The target was the LpdD-like chaperone-like domain-containing protein from Candidatus Scatomorpha.

Target sequence: MARVTLFRREVLGFPITAAVTRAGDDLLVQVAGGCREHIGSVSTARFENGELKIDSLLLPHHRDDVVGDKFAKALAERSRATVTVVCGIHFDSPGRDGIREIVECTDSLLEDILSSDVISDK

Starting minibinder: VSEERFRRRLRAASSEERMRRFREMLLLGLSNEPGEEERFFEELLEEYREFLTEEDEEALRRIMREFLAR

The predicted pose of the binder on its target:
């Protein structure tokens, strides 16, 4: 079983965590956080005939796919492998400023992964 | 201070990246603000209007309508 590498940032008093697992050359990533963890979307990115393809499954009443797609695309572009992201982030009425902070937090979390050994060291 | 850094990044970004960012904020906000979706939308537009063309605002409003129609 492949090793899990954990990345963590905090926002609005709660953690957002990315758990990255290698499956051979491919990546499985769980992004979870906020005040109530759940699964809202599954995003997968891979190259077919040299072209990046993204597909998403979205559970009812959730738009975690906007974060999941962001992670899947960036990680697939860097790794040139198939990347599947399971995403579930929930905050209770974070407001406009809170949403900005959440988005920035997920950007920082993604950058942490992109700059890490898990991507560059196979 | 964090808001100033965020706005600085928006100014440096392409219009495509700005719209991707606004779509992200909108959809996440609507999902986490049940019962307050329209108010959240109008407040988001008001705060970031300097970065949006009329075409951009129309695109975001279409996204909101599609979200609410679900």
């Amino acid at each position: 079983m492949a090793r899990v590498t954990l990345f963590r940032r905090e926002v609005l008093g709660f953690p957002i965590t990315a758990a990255v697992t290698r499956a051979g050359d491919d990546l499985l990533v769980q992004v979870a956080g906020g005040c109530r963890e759940h699964i809202g979307s599954v995003s997968t990115a891979r190259f077919e005939n040299g072209e990046l393809k993204i597909d998403s499954l979205l559970l009812p009443h959730h738009r975690d796919d906007v974060v999941g797609d962001k992670f899947a695309k960036a990680l697939a572009e860097r790794s040139r492998a198939t990347v599947t992201v399971v995403c579930g982030i929930h905050f209770d009425s974070p407001g406009r400023d809170g949403i900005r902070e959440i988005v920035e937090c997920t950007d920082s979390l993604l950058e942490d992964i992109l700059s890490s050994d898990v991507i560059s060291d196979k | 201070v964090s808001e100033e850094r965020f706005r600085r990044r928006l100014r440096a970004a392409s219009s495509e990246e700005r719209m991707r960012r606004f779509r992200e904020m909108l959809l996440l906000g609507l999902s986490n603000e049940p019962g307050e979706e329209e108010r959240f939308f109008e407040e988001l537009l008001e705060e970031y209007r300097e970065f949006l063309t009329e075409e951009d605002e129309e695109a975001l409003r279409r996204i909101m309508r599609e979200f609410l129609a679900r």

All structures and binding outcomes here are computer predictions, not measurements.

The first candidate combined the binder mutations N32S and E43D. N32, on helix 2, had touched target P94 and hydrogen-bonded to H90 and the backbones of F91 and S93; E43, on helix 3, had formed a salt bridge with target R96. Predicted affinity was higher, and this became the current lead. Serine kept only the S93 and P94 contacts, aspartate scarcely reached R96, and binder E33 and F40 gained contacts with target S93 and G95, respectively. The binder may have settled better against this loop, but neither mutation could be credited alone.

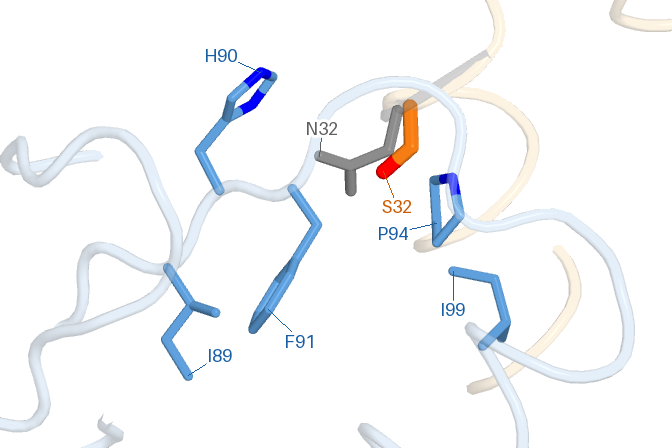
N32S near target I89, H90, F91, P94 and I99, with the old side chain gray, the new one orange and target residues blue. These views use one predicted model apiece and draw its polar contacts as dashes; some don't hold up in repeat predictions, and the text doesn't count them.

F40L replaced a helix 3 ring that lay against target G95, R96 and I99. Computed binding went down sharply, and the lead was unchanged. Leucine held only I99, suggesting that a broad, flat ring was needed to cover all three residues.

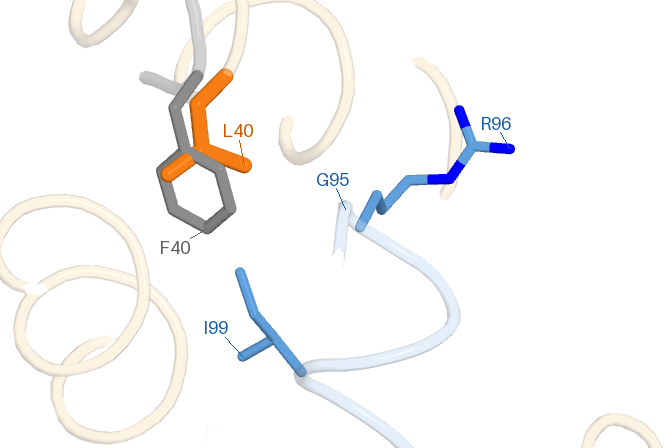
F40L beside target G95, R96 and I99.

On helix 2, R21Q changed an arginine that rested on target V103 and paired with D107. The modelled interaction got weaker, so arginine stayed. Glutamine hardly reached either partner, probably lacking both the length and the positive charge for this site.

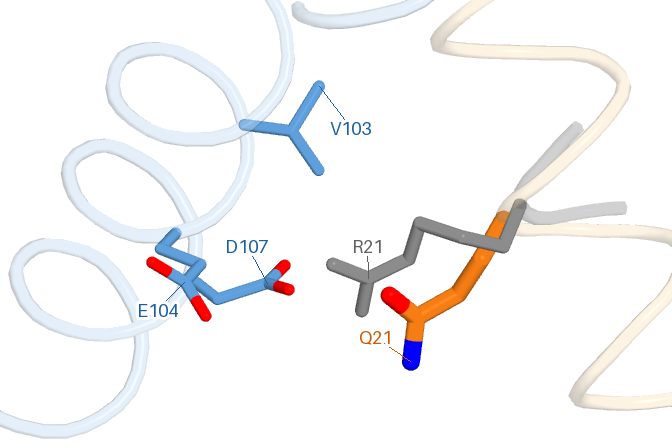
R21Q with target V103, E104 and D107.

The next candidate, F67M, altered the helix 4 residue that leaned on target R63. It was predicted to impair binding and was dropped. Methionine still touched R63, so the local contacts offered no clear explanation, though a ring may suit arginine's flat guanidinium group better.

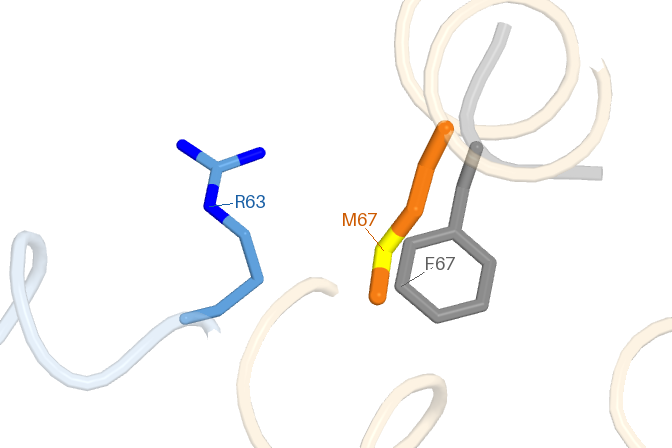
F67M next to target R63.

S32Q lengthened a binder serine that touched target P94 and shared a backbone hydrogen bond with S93. The modelled interface improved, making this the current lead. Glutamine preserved both contacts, lay against target H90 and hydrogen-bonded to the backbones of I89 and F91. Its reach, one carbon longer than asparagine's, probably placed the amide well against the target's main chain.

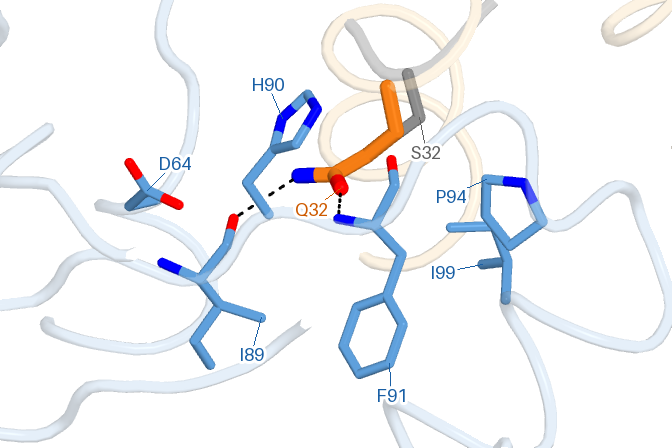
S32Q among target D64, I89, H90, F91, P94 and I99.

F6L and D43E came together. F6, on helix 1, had spanned target R100 and E104, while D43 had a backbone hydrogen bond with target R96. Predicted affinity was much lower, and neither mutation was kept. Leucine touched only R100, and glutamate merely grazed R96. Reduced coverage of the target helix was a plausible cause, but the two effects could not be separated.

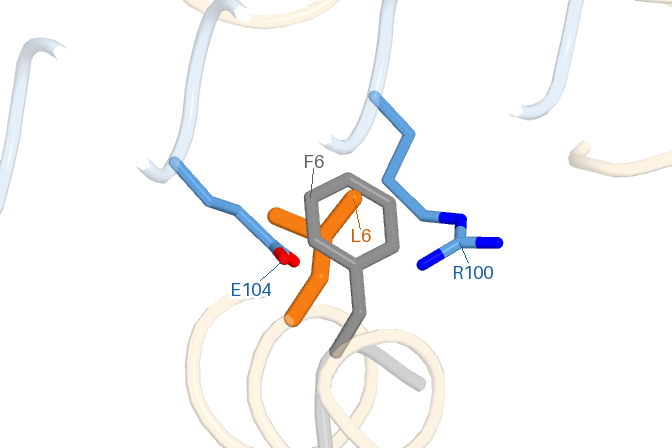
F6L facing target R100 and E104.

Another candidate paired E24L with F40S. E24, on helix 2, had contacted target V66, K70 and V103, forming a salt bridge with the lysine; F40 had covered target G95, R96 and I99. The modelled interface deteriorated severely, and the pair was discarded. No reliable bound arrangement emerged, perhaps because two anchoring points had gone at once.

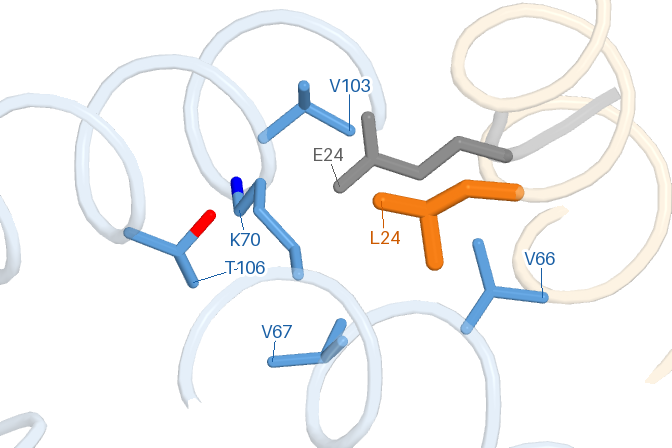
E24L with target V66, V67, K70, V103 and T106.

In helix 1, E3L removed a glutamate that formed a salt bridge with target R100 but also sat near the acidic D97. Computed binding went up, and the candidate became the current lead. Leucine still lay against R100, and binder V1 gained contacts with target R100 and E104. Relief of charge repulsion may have outweighed the lost salt bridge.

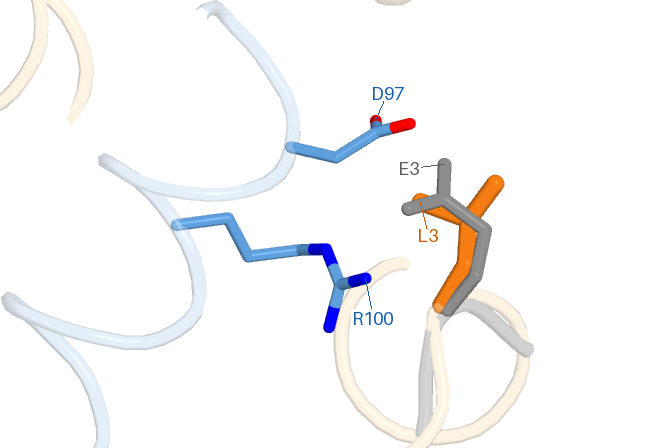
E3L beside target D97 and R100.

Q32T shortened the binder glutamine that engaged target I89, H90, F91, S93 and P94. The modelled interaction got far weaker, so glutamine remained. Threonine retained only P94, losing even the S93 backbone bond that serine had made. Since serine is also short, threonine's branching near the backbone probably added to the cost of lost reach.

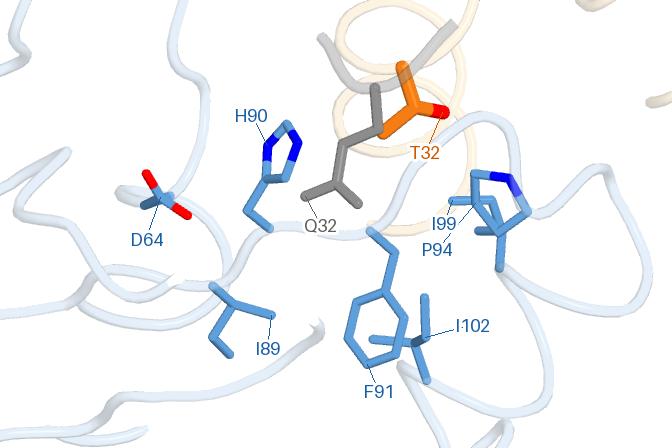
Q32T among target D64, I89, H90, F91, P94, I99 and I102.

S31Y put a large ring on helix 2 where serine had only brushed target H61 and R63. Predicted affinity was about the same, and the lead stood. Tyrosine settled against target H61, H62 and R63, but binder F67 lost its R63 contact, so the gain and loss may have cancelled.

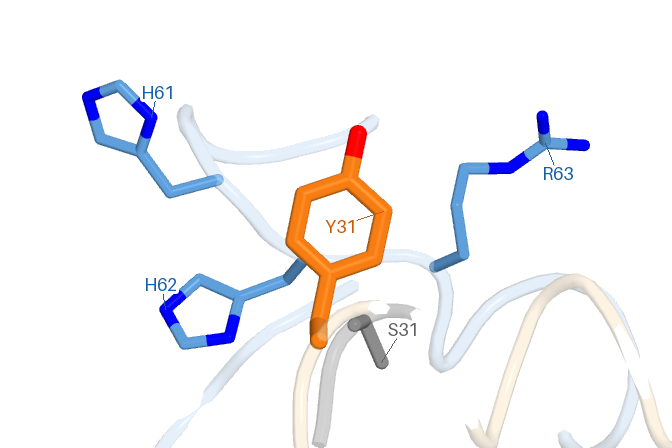
S31Y alongside target H61, H62 and R63.

E24A trimmed the binder glutamate that touched target V66 and V103 and paired with K70. Computed binding went down, and the mutation was set aside. Alanine reached only V66, suggesting that the salt bridge, the packing of the longer chain, or both had been useful.

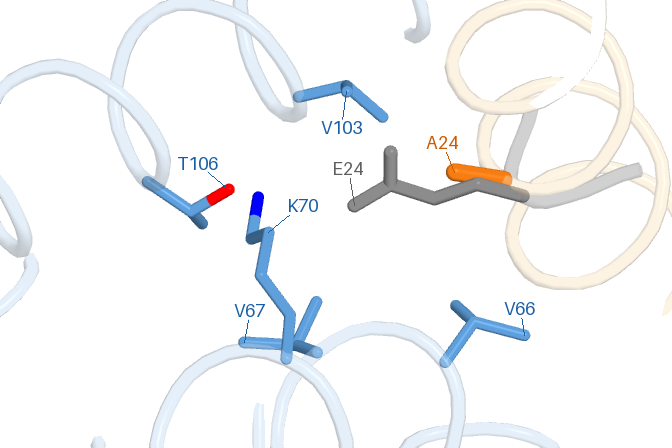
E24A near target V66, V67, K70, V103 and T106.

F6A and L28S shrank two nonpolar binder residues. F6 had rested on target R100 and E104; L28, on helix 2, had lightly touched a largely hydrophobic target patch including V66, V67, I99, I102 and V103. The pair was predicted to impair binding greatly and was not retained. Both new side chains made only glancing contact. Lost nonpolar burial was a likely cause, although each mutation's share was unknown.

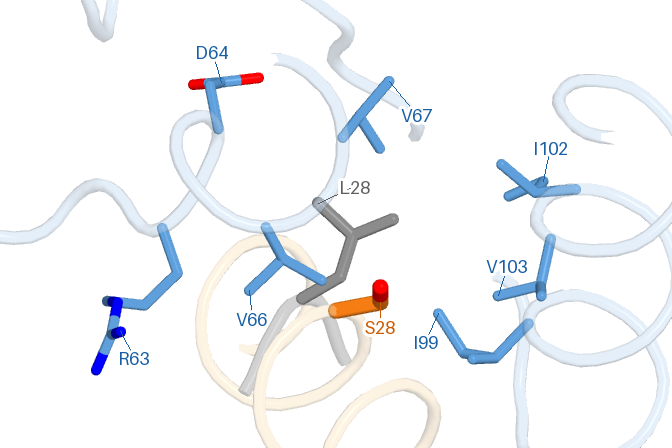
L28S among target R63, D64, V66, V67, I99, I102 and V103.

L27F enlarged a helix 2 leucine that sat against target R63 and V66. The modelled interface deteriorated, and leucine stayed. Phenylalanine kept the same partners, while binder V1 lost its contacts and binder M25 lost target V103. The extra bulk may have shifted the binder.

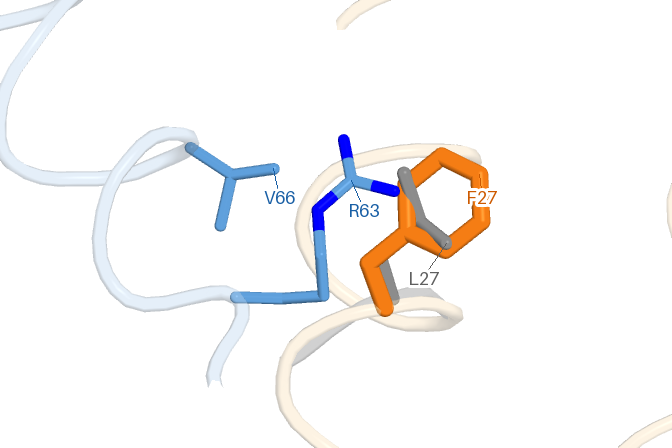
L27F next to target R63 and V66.

L28K introduced a charge where the binder's leucine loosely faced the target's valines and isoleucines. Predicted affinity was far lower, leaving the lead in place. The binder could no longer be positioned with confidence. Burying a charge among nonpolar residues was probably too costly, however light the original contacts had looked.

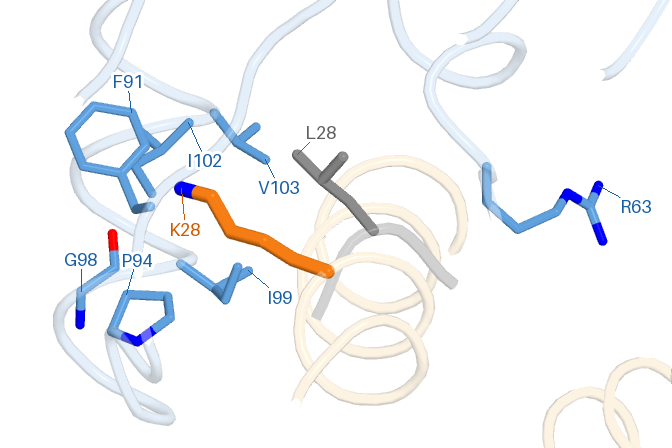
L28K laid onto the earlier design's pose, with target R63, F91, P94, G98, I99, I102 and V103.

With F40Q, an amide replaced the binder ring lying over target G95, R96 and I99. Computed binding fell steeply, and phenylalanine was kept. Glutamine found no consistent partner. Together with the leucine and serine candidates, this suggested that the site needed a large aromatic surface.

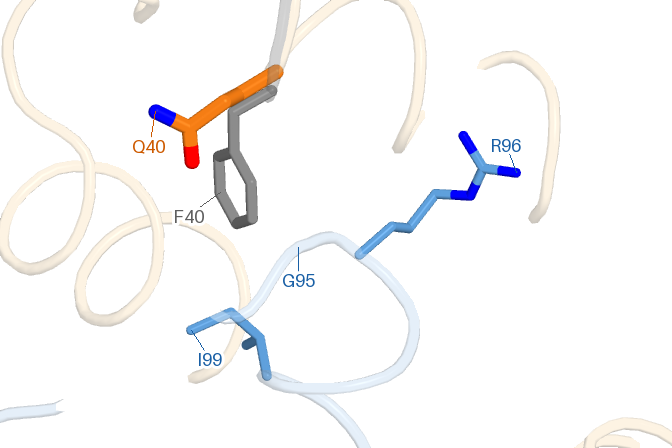
F40Q near target G95, R96 and I99.

L3K placed a positive charge where the binder's leucine rested on target R100. The modelled interaction was essentially unchanged, and leucine remained. Lysine traded that packing for a salt bridge with target D97. The similar results suggested that removing the original negative charge mattered more than which of the two replaced it.

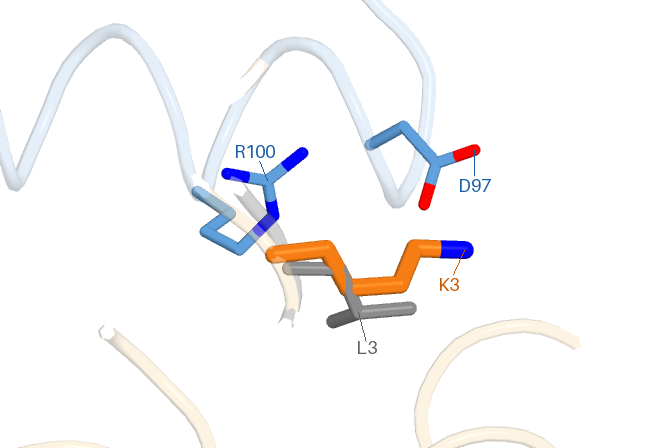
L3K with target D97 and R100.

The best design overall carried E3L, N32Q and E43D relative to the start. Its predicted affinity was much higher than the starting design's, and its interface was modelled with confidence.

Final sequence: VSLERFRRRLRAASSEERMRRFREMLLLGLSQEPGEEERFFEDLLEEYREFLTEEDEEALRRIMREFLAR

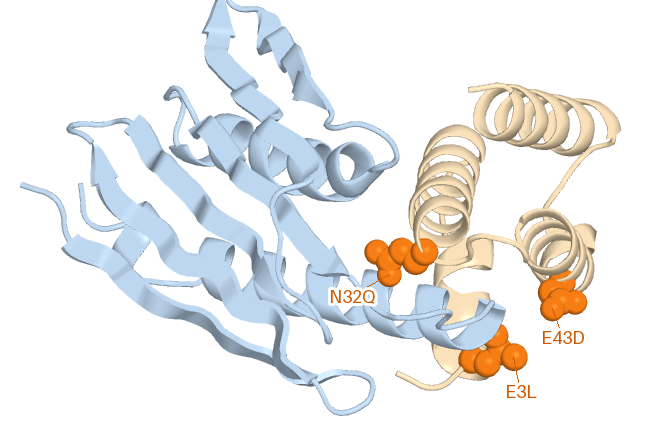
The whole final complex, with the target pale blue, the binder pale orange and side chains that differ from the start as orange spheres.

The predictions favored a binder resting on three main positions: phenylalanine at 40 across target G95, R96 and I99; leucine at 28 facing the hydrophobic patch between the target's helices; and glutamine at 32 reaching the backbones of target I89 and F91. Around these, they favored complementary charges, with binder R21 opposite target D107 and binder E24 opposite target K70. Binder L27 and F67 suited the surface at target R63, and leucine or lysine served at binder position 3. Support for binder F6 and D43 was less direct, coming only from paired mutations.

The predictions disfavored an acidic residue near target D97 and, on the binder, smaller or polar side chains at 40, lysine at 28, threonine at 32, an aromatic ring at 27, and shorter, uncharged replacements at 21 or 24.